# Substitutions in a minibinder against a Corynebacterium SCP domain protein

The starting design was an 88-residue minibinder that laid its fourth strand along a strand of the target, an SCP domain-containing protein from Corynebacterium.

Target sequence: MWKITRKIAAITLPFALALSVIPNANAFSALSSNFTNSSPATNTNPTNNNASSVELEVLDLINKHRAAHGVAPAQIRTDLMENSKRWSQTMSREDNFRHSGQNVAENIFWASNSVGAEKTFTSWKNSPGHNRNMLNGNYSVMGIGIVYGANGSTWATLQLLP

Starting design: MSLEDVMTKNVKKASARIEKRGKETFAIAVAEFKDGSVVEVERDKKTGKIFEFHLPAPVEKLRPEDKYRKSEEHEEVKERLEKVVKEM

Computed backbone of the complex, before any changes:
Amino acid sequence: MWKITRKIAAITLPFALALSVIPNANAFSALSSNFTNSSPATNTNPTNNNASSVELEVLDLINKHRAAHGVAPAQIRTDLMENSKRWSQTMSREDNFRHSGQNVAENIFWASNSVGAEKTFTSWKNSPGHNRNMLNGNYSVMGIGIVYGANGSTWATLQLLP
Amino acid sequence: MSLEDVMTKNVKKASARIEKRGKETFAIAVAEFKDGSVVEVERDKKTGKIFEFHLPAPVEKLRPEDKYRKSEEHEEVKERLEKVVKEM
Repeated sequence: MWKITRKIAAITLPFALALSVIPNANAFSALSSNFTNSSPATNTNPTNNNASSVELEVLDLINKHRAAHGVAPAQIRTDLMENSKRWSQTMSREDNFRHSGQNVAENIFWASNSVGAEKTFTSWKNSPGHNRNMLNGNYSVMGIGIVYGANGSTWATLQLLP
Repeated sequence: MSLEDVMTKNVKKASARIEKRGKETFAIAVAEFKDGSVVEVERDKKTGKIFEFHLPAPVEKLRPEDKYRKSEEHEEVKERLEKVVKEM
């Protein structure tokens, strides 16, 4: 079995927390509080209950991408966050890469190694059909779930609805 | 192996590029299938490590009829993409 040897700093550690300081997904510069958000506790946003920093970064990248194409931002909706996370957990637990079958627009992504938000987002952006889902202005809400398997794999689910 | 050799029955197009990510350089080869699914292989040119990425056909309608199933063809194309990035 092939093993992914990723450096820990490339997956989760201080560089990932520094992403909340970089203007990667937010359209605006009201971000002086980002200096204080390098702490591990910043992922306890009450409105996005337990969303990971990688998940939030992908959502920010998507909305930045929508803005660059004149598309209104999609709002983060808790049920889609929860459903997307559960689906990625299911795929990882079962080792079975497939769509959820839910009545949603859906992008999914698998990697043999642990990757962050930029790789996840750009893989979808570089695929015409996946990119159309992200840029579809008829979708007003979204949610994402990203899970890392015990073998270091990445499992991502993005769901969107009107 | 050339990109033409990646164009099996259900591959719509294939591409390859070199990509620099900070101090690291990757050879990347990608195949897009007619159903919109994607297989990508990346090789770190310094270490020789190979990474694999998959996207199924996206669900662009609220009632999807598309079911992703990794086929023998997806695996064969992945192996051919590996040969391409090894020569880059």

Binder E52 and H54 paired backbones with target S112 and W110, while binder F53 and L55 packed between target F109 and nearby helices. The following loop ran past target H99 and H130, and binder E40 and E42 formed salt bridges with target K119.

All structures and binding effects here were computed, not measured, and may be mistaken. Each trial was compared with the parent sequence, the best design up to that point.

## Trial 1: E60P

E60P came out behind in the prediction. The binder's loop glutamate had formed a salt bridge with target R132 and a backbone hydrogen bond to Y139. Proline, lacking both charge and a backbone NH, kept neither.

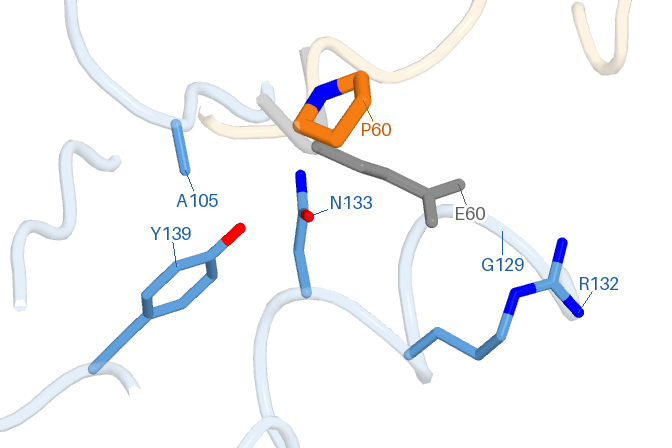
E60P, with the old side chain gray, the new one orange, and target residues including R132 and Y139 blue. Each close-up shows one of several predicted models, with close polar atoms joined by dashes; the text goes by what most predictions agree on, which may be fewer bonds.

## Trial 2: E52Y

E52Y left computed binding about level. Tyrosine preserved the strand pairing and added packing against target S112, but binder H54 and Y68 lost their packing on target W110 and F97, perhaps cancelling the gain.

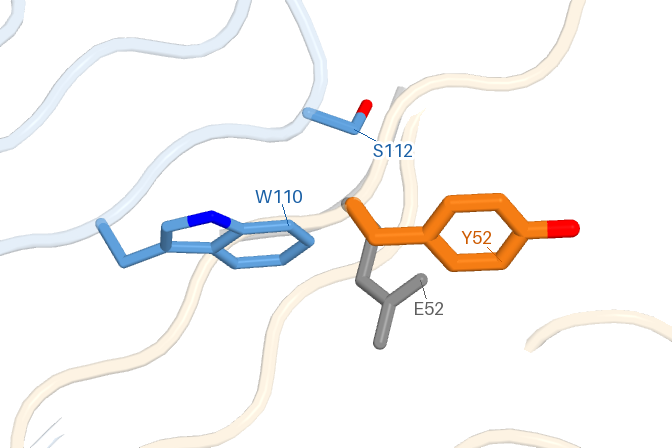
E52Y beside target W110 and S112.

## Trial 3: F51I

With F51I, computed binding went down sharply. Both side chains rested against target N113 from the fourth strand, while binder E60 and L62 lost contacts farther away. The aromatic ring may matter, though the local contacts did not explain so large a drop.

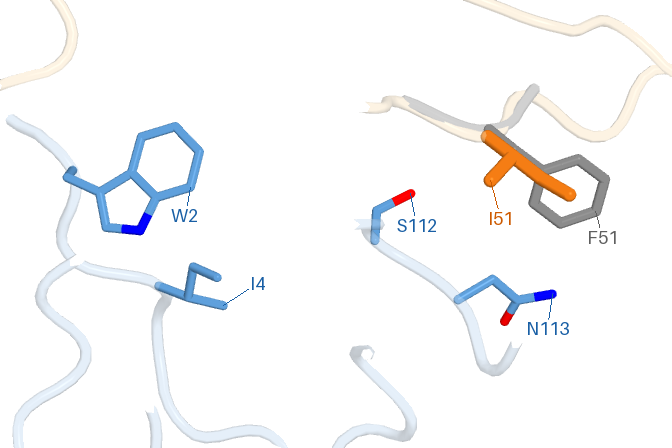
F51I near target W2, I4, S112 and N113.

## Trial 4: E52I, E60Y and K61V

Together, E52I, E60Y and K61V were computed to be unfavorable. Binder I52 kept the strand pairing, and V61 gained packing on target V104, A105 and Y139. Binder Y60 exchanged the salt bridge with target R132 for a hydrogen bond and packing, a possible cost that could not be separated from the others.

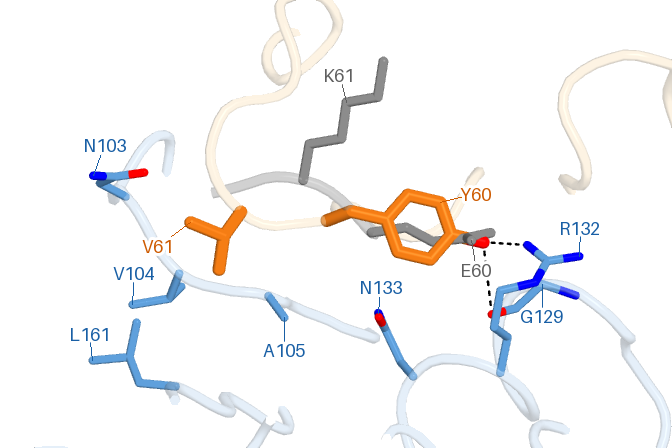
E60Y and K61V among target V104, A105, R132 and N133.

## Trial 5: E52Y, P56G and E65S

The combination of E52Y, P56G and E65S came out ahead in the prediction and became the parent sequence. Just past the binder's strand, G56 gave up proline's packing on target F97, H99 and I108 but gained a backbone hydrogen bond with I108. Glycine has the NH that proline lacks, so it plausibly extended the pairing. Binder Y52 again packed on target S112, and S65 only grazed target G101. No single substitution could be credited.

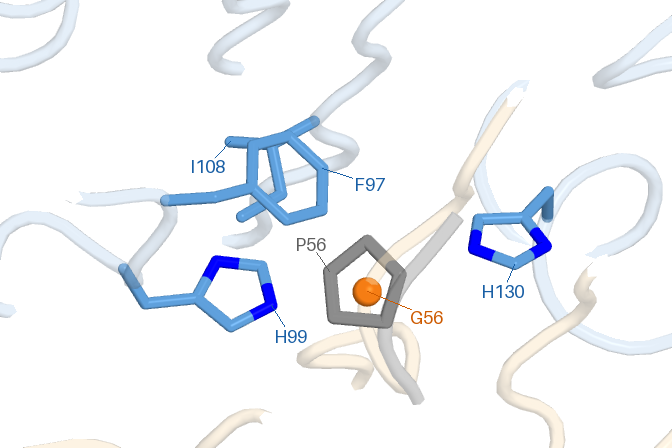
P56G with target F97, H99, I108 and H130.

## Trial 6: V59L

V59L was expected to help and was carried forward. This binder loop position kept its backbone hydrogen bonds to target E106 and N133, and now packed on E106 as well as H99. Leucine's longer reach probably filled the space better.

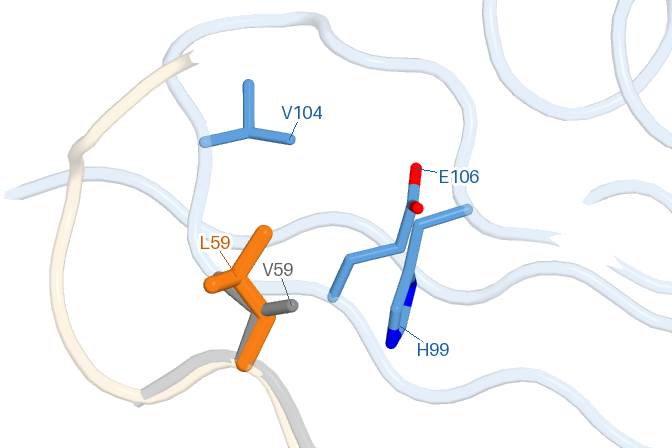
V59L beside target H99, V104 and E106.

## Trial 7: E42D, L55V and E60M

E42D, L55V and E60M fell far behind in the prediction. Binder D42 and M60 lost the salt bridges to target K119 and R132, the shorter V55 no longer reached target F109 or W124, and the binder shifted. Any of these losses could have contributed.

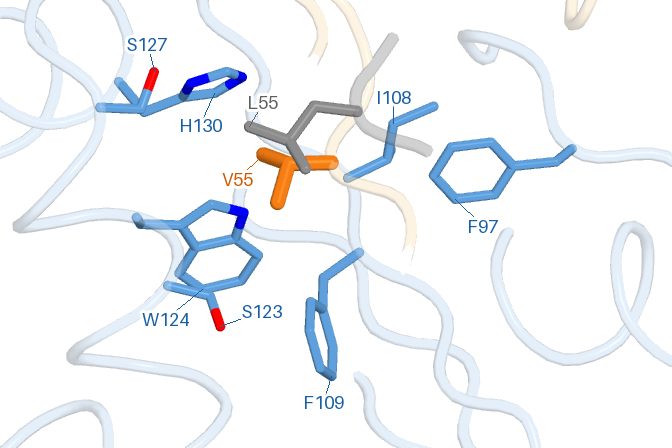
L55V among target F109, S123, W124 and H130.

## Trial 8: A57H

A57H was expected to hurt. Either residue at this binder loop position hydrogen-bonded through its backbone to target H99. Histidine added bulk without a new interaction, but the contacts gave no clear cause.

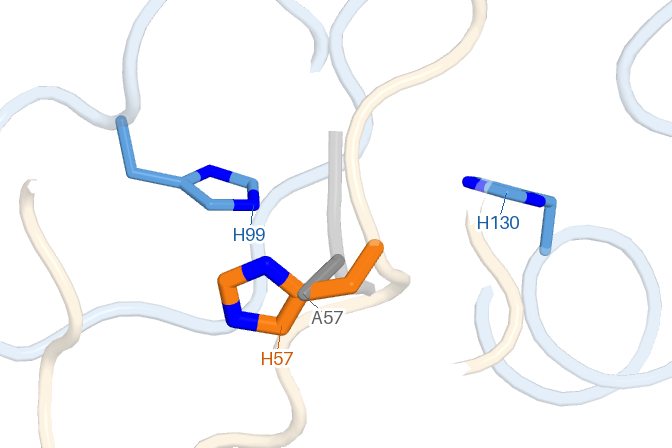
A57H near target H99 and H130.

## Trial 9: F53W

F53W was computed to be strongly unfavorable. Tryptophan retained this strand position's packing on target F109, A111 and K119 and also reached S123, but the binder moved. The larger ring may not have fitted the original arrangement.

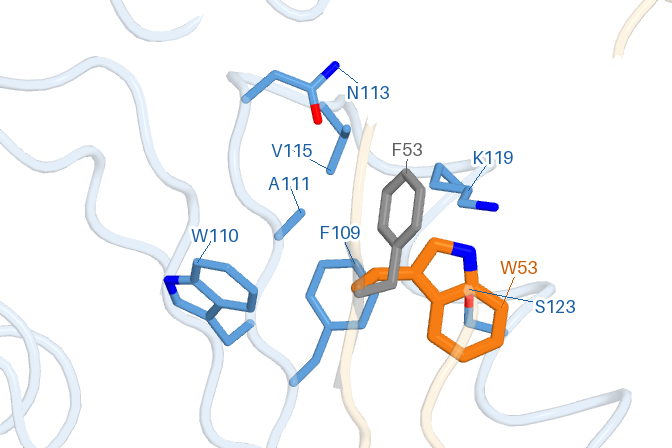
F53W with target F109, A111, K119 and S123.

## Trial 10: R69Y

R69Y made little difference to the prediction. It removed a positive binder loop charge from near target R98, but tyrosine found no lasting contact and the pose shifted. That repulsion was perhaps of little consequence.

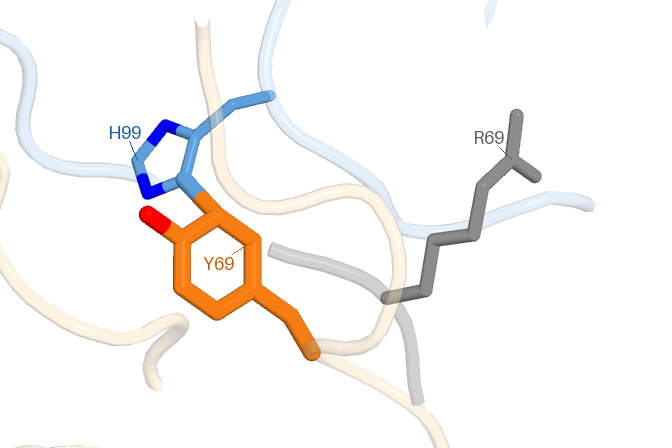
R69Y near target H99, with the old binder laid onto the new pose.

## Trial 11: Y52F, L55F and L59P

Y52F, L55F and L59P came out roughly even with the parent sequence in the prediction. Binder F52 matched tyrosine's contacts, suggesting that the hydroxyl was dispensable. Binder F55 lost touch with target W124, and P59 lost the backbone hydrogen bonds to target E106 and N133. A new backbone hydrogen bond between binder K70 and target F97 may have compensated.

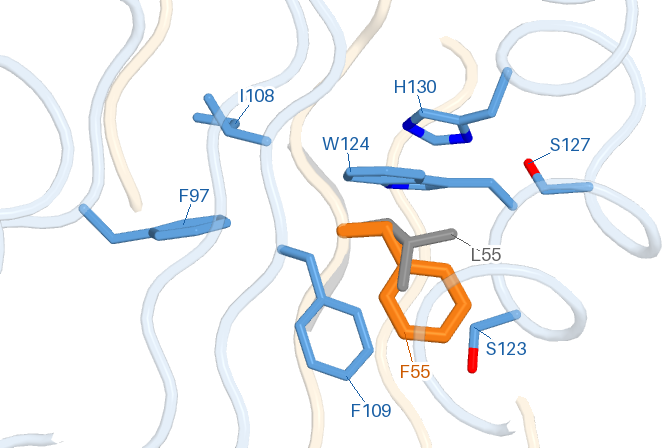
L55F among target F109, S123, W124 and H130.

## Trial 12: L62S

Computed binding went up with L62S, which joined the parent sequence. Serine gave up leucine's packing on target P162 and had no steady partner, but neighboring binder K61 gained a hydrogen bond to target N103 and packing on A105. A smaller, polar residue may have let the loop settle.

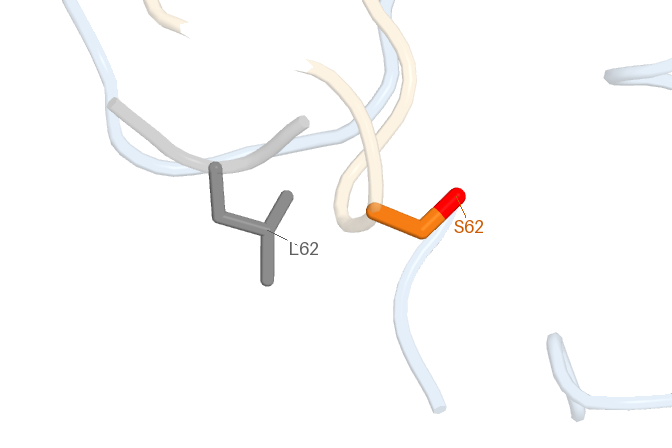
L62S, with the old binder laid onto the new pose and no target residue close enough to draw.

## Trial 13: P58H

P58H lowered computed binding. Both residues packed against target G129 and H130, and binder H54 gained contact with target W110, so the contacts left the decline unexplained. Proline's rigidity may have helped shape the loop.

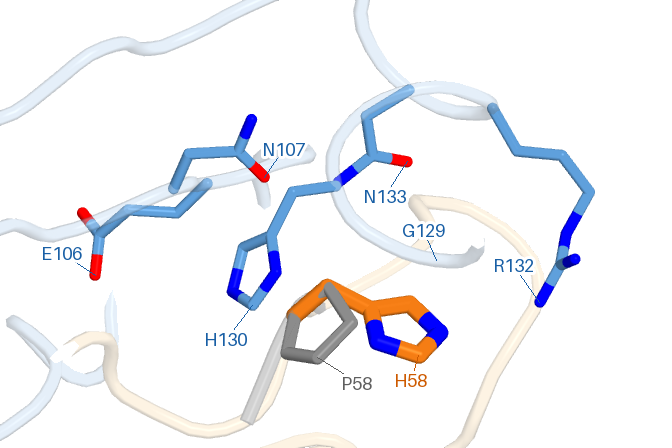
P58H beside target G129 and H130.

## Trial 14: K67D

K67D was computed to be favorable and was kept. The binder's loop lysine had made no stable contact, whereas aspartate packed on target N96 and F97 and hydrogen-bonded to the F97 backbone, a role that suits a short carboxylate. As the pose shifted, binder S62 gained hydrogen bonds to the backbone of target S100 and G101. These gains apparently outweighed losses that included binder E60's salt bridge with target R132.

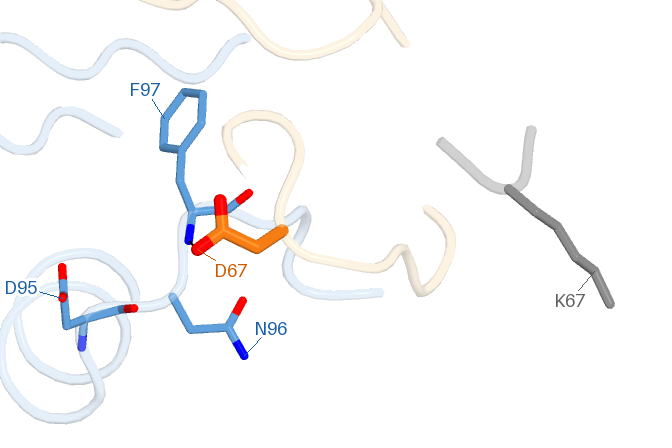
K67D near target D95, N96 and F97, with the old binder laid onto the new pose.

## Trial 15: G56F

G56F was expected to hurt substantially. Phenylalanine kept the backbone hydrogen bonds and added packing on target F97, H99 and I108, but binder S62 and S65 lost contacts with target G101 and H99. The ring may have crowded the rest of the loop.

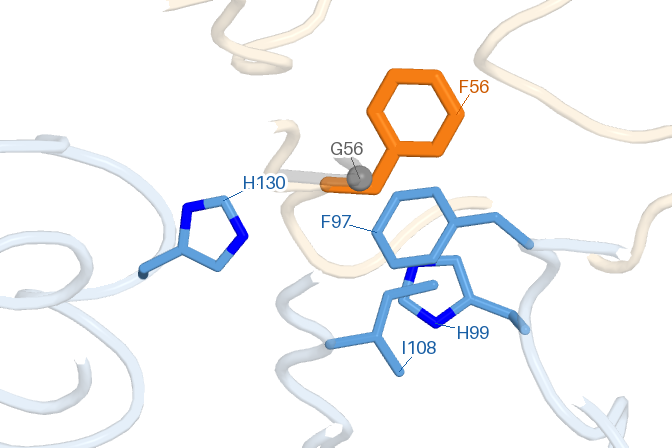
G56F among target F97, H99, I108 and H130.

## Trial 16: K49R

After K49R, computed binding was essentially unchanged, and the parent sequence stayed. Neither side chain engaged the target steadily from this part of the fourth strand, although binder S62 lost its hydrogen bond to target S100.

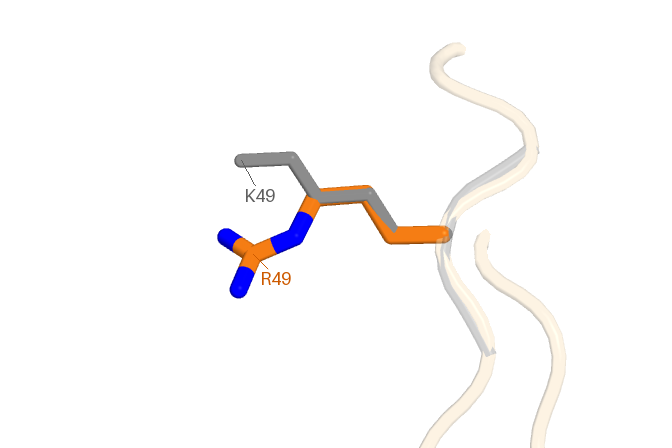
K49R, with the old binder laid onto the new pose and no target residue near enough to show.

## The final design

The best design carried E52Y, P56G, V59L, L62S, E65S and K67D. It came out far ahead of the start in the prediction, with a confidently modelled interface.

Final sequence: MSLEDVMTKNVKKASARIEKRGKETFAIAVAEFKDGSVVEVERDKKTGKIFYFHLGAPLEKSRPSDDYRKSEEHEEVKERLEKVVKEM

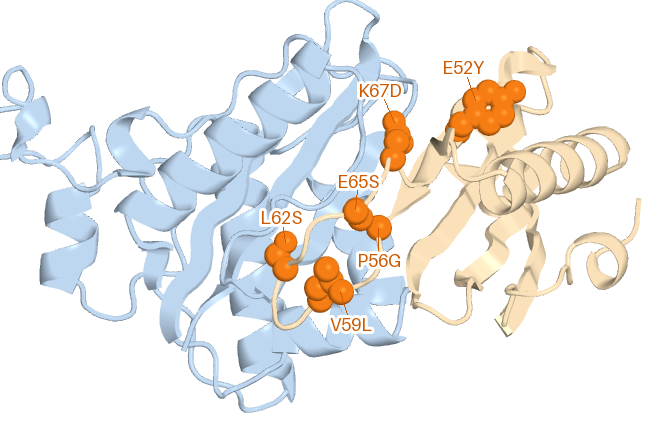
The final complex, with the target pale blue, the binder pale orange, and side chains that differ from the start as orange spheres.

## What this target wants from a binder

The predictions favored a binder strand paired with the target backbone at S112 and W110, continuing to I108 through binder G56. Aromatic and hydrophobic binder side chains lined it: F51 against target N113, Y52 against W110 and S112, and F53 and L55 around F109. Binder E40 and E42 supplied negative charge beside target K119.

In the binder's loop, the predictions favored small A57, rigid P58 and hydrophobic L59, followed by short polar side chains at 62, 65 and 67. In the final model, those polar residues hydrogen-bonded to the target backbone between F97 and G101. Binder Y68 packed on target F97, H99 and I108, and binder R69 formed a salt bridge with target D95.

The predictions argued against isoleucine at binder position 51, tryptophan at 53, phenylalanine at 56 and histidine at 57 or 58. Every trial replacing E60 also fell behind, including one that shortened E42 and L55, although the final design did without the E60 salt bridge. Overall, computed binding favored backbone hydrogen bonds and closely fitting side chains over added bulk.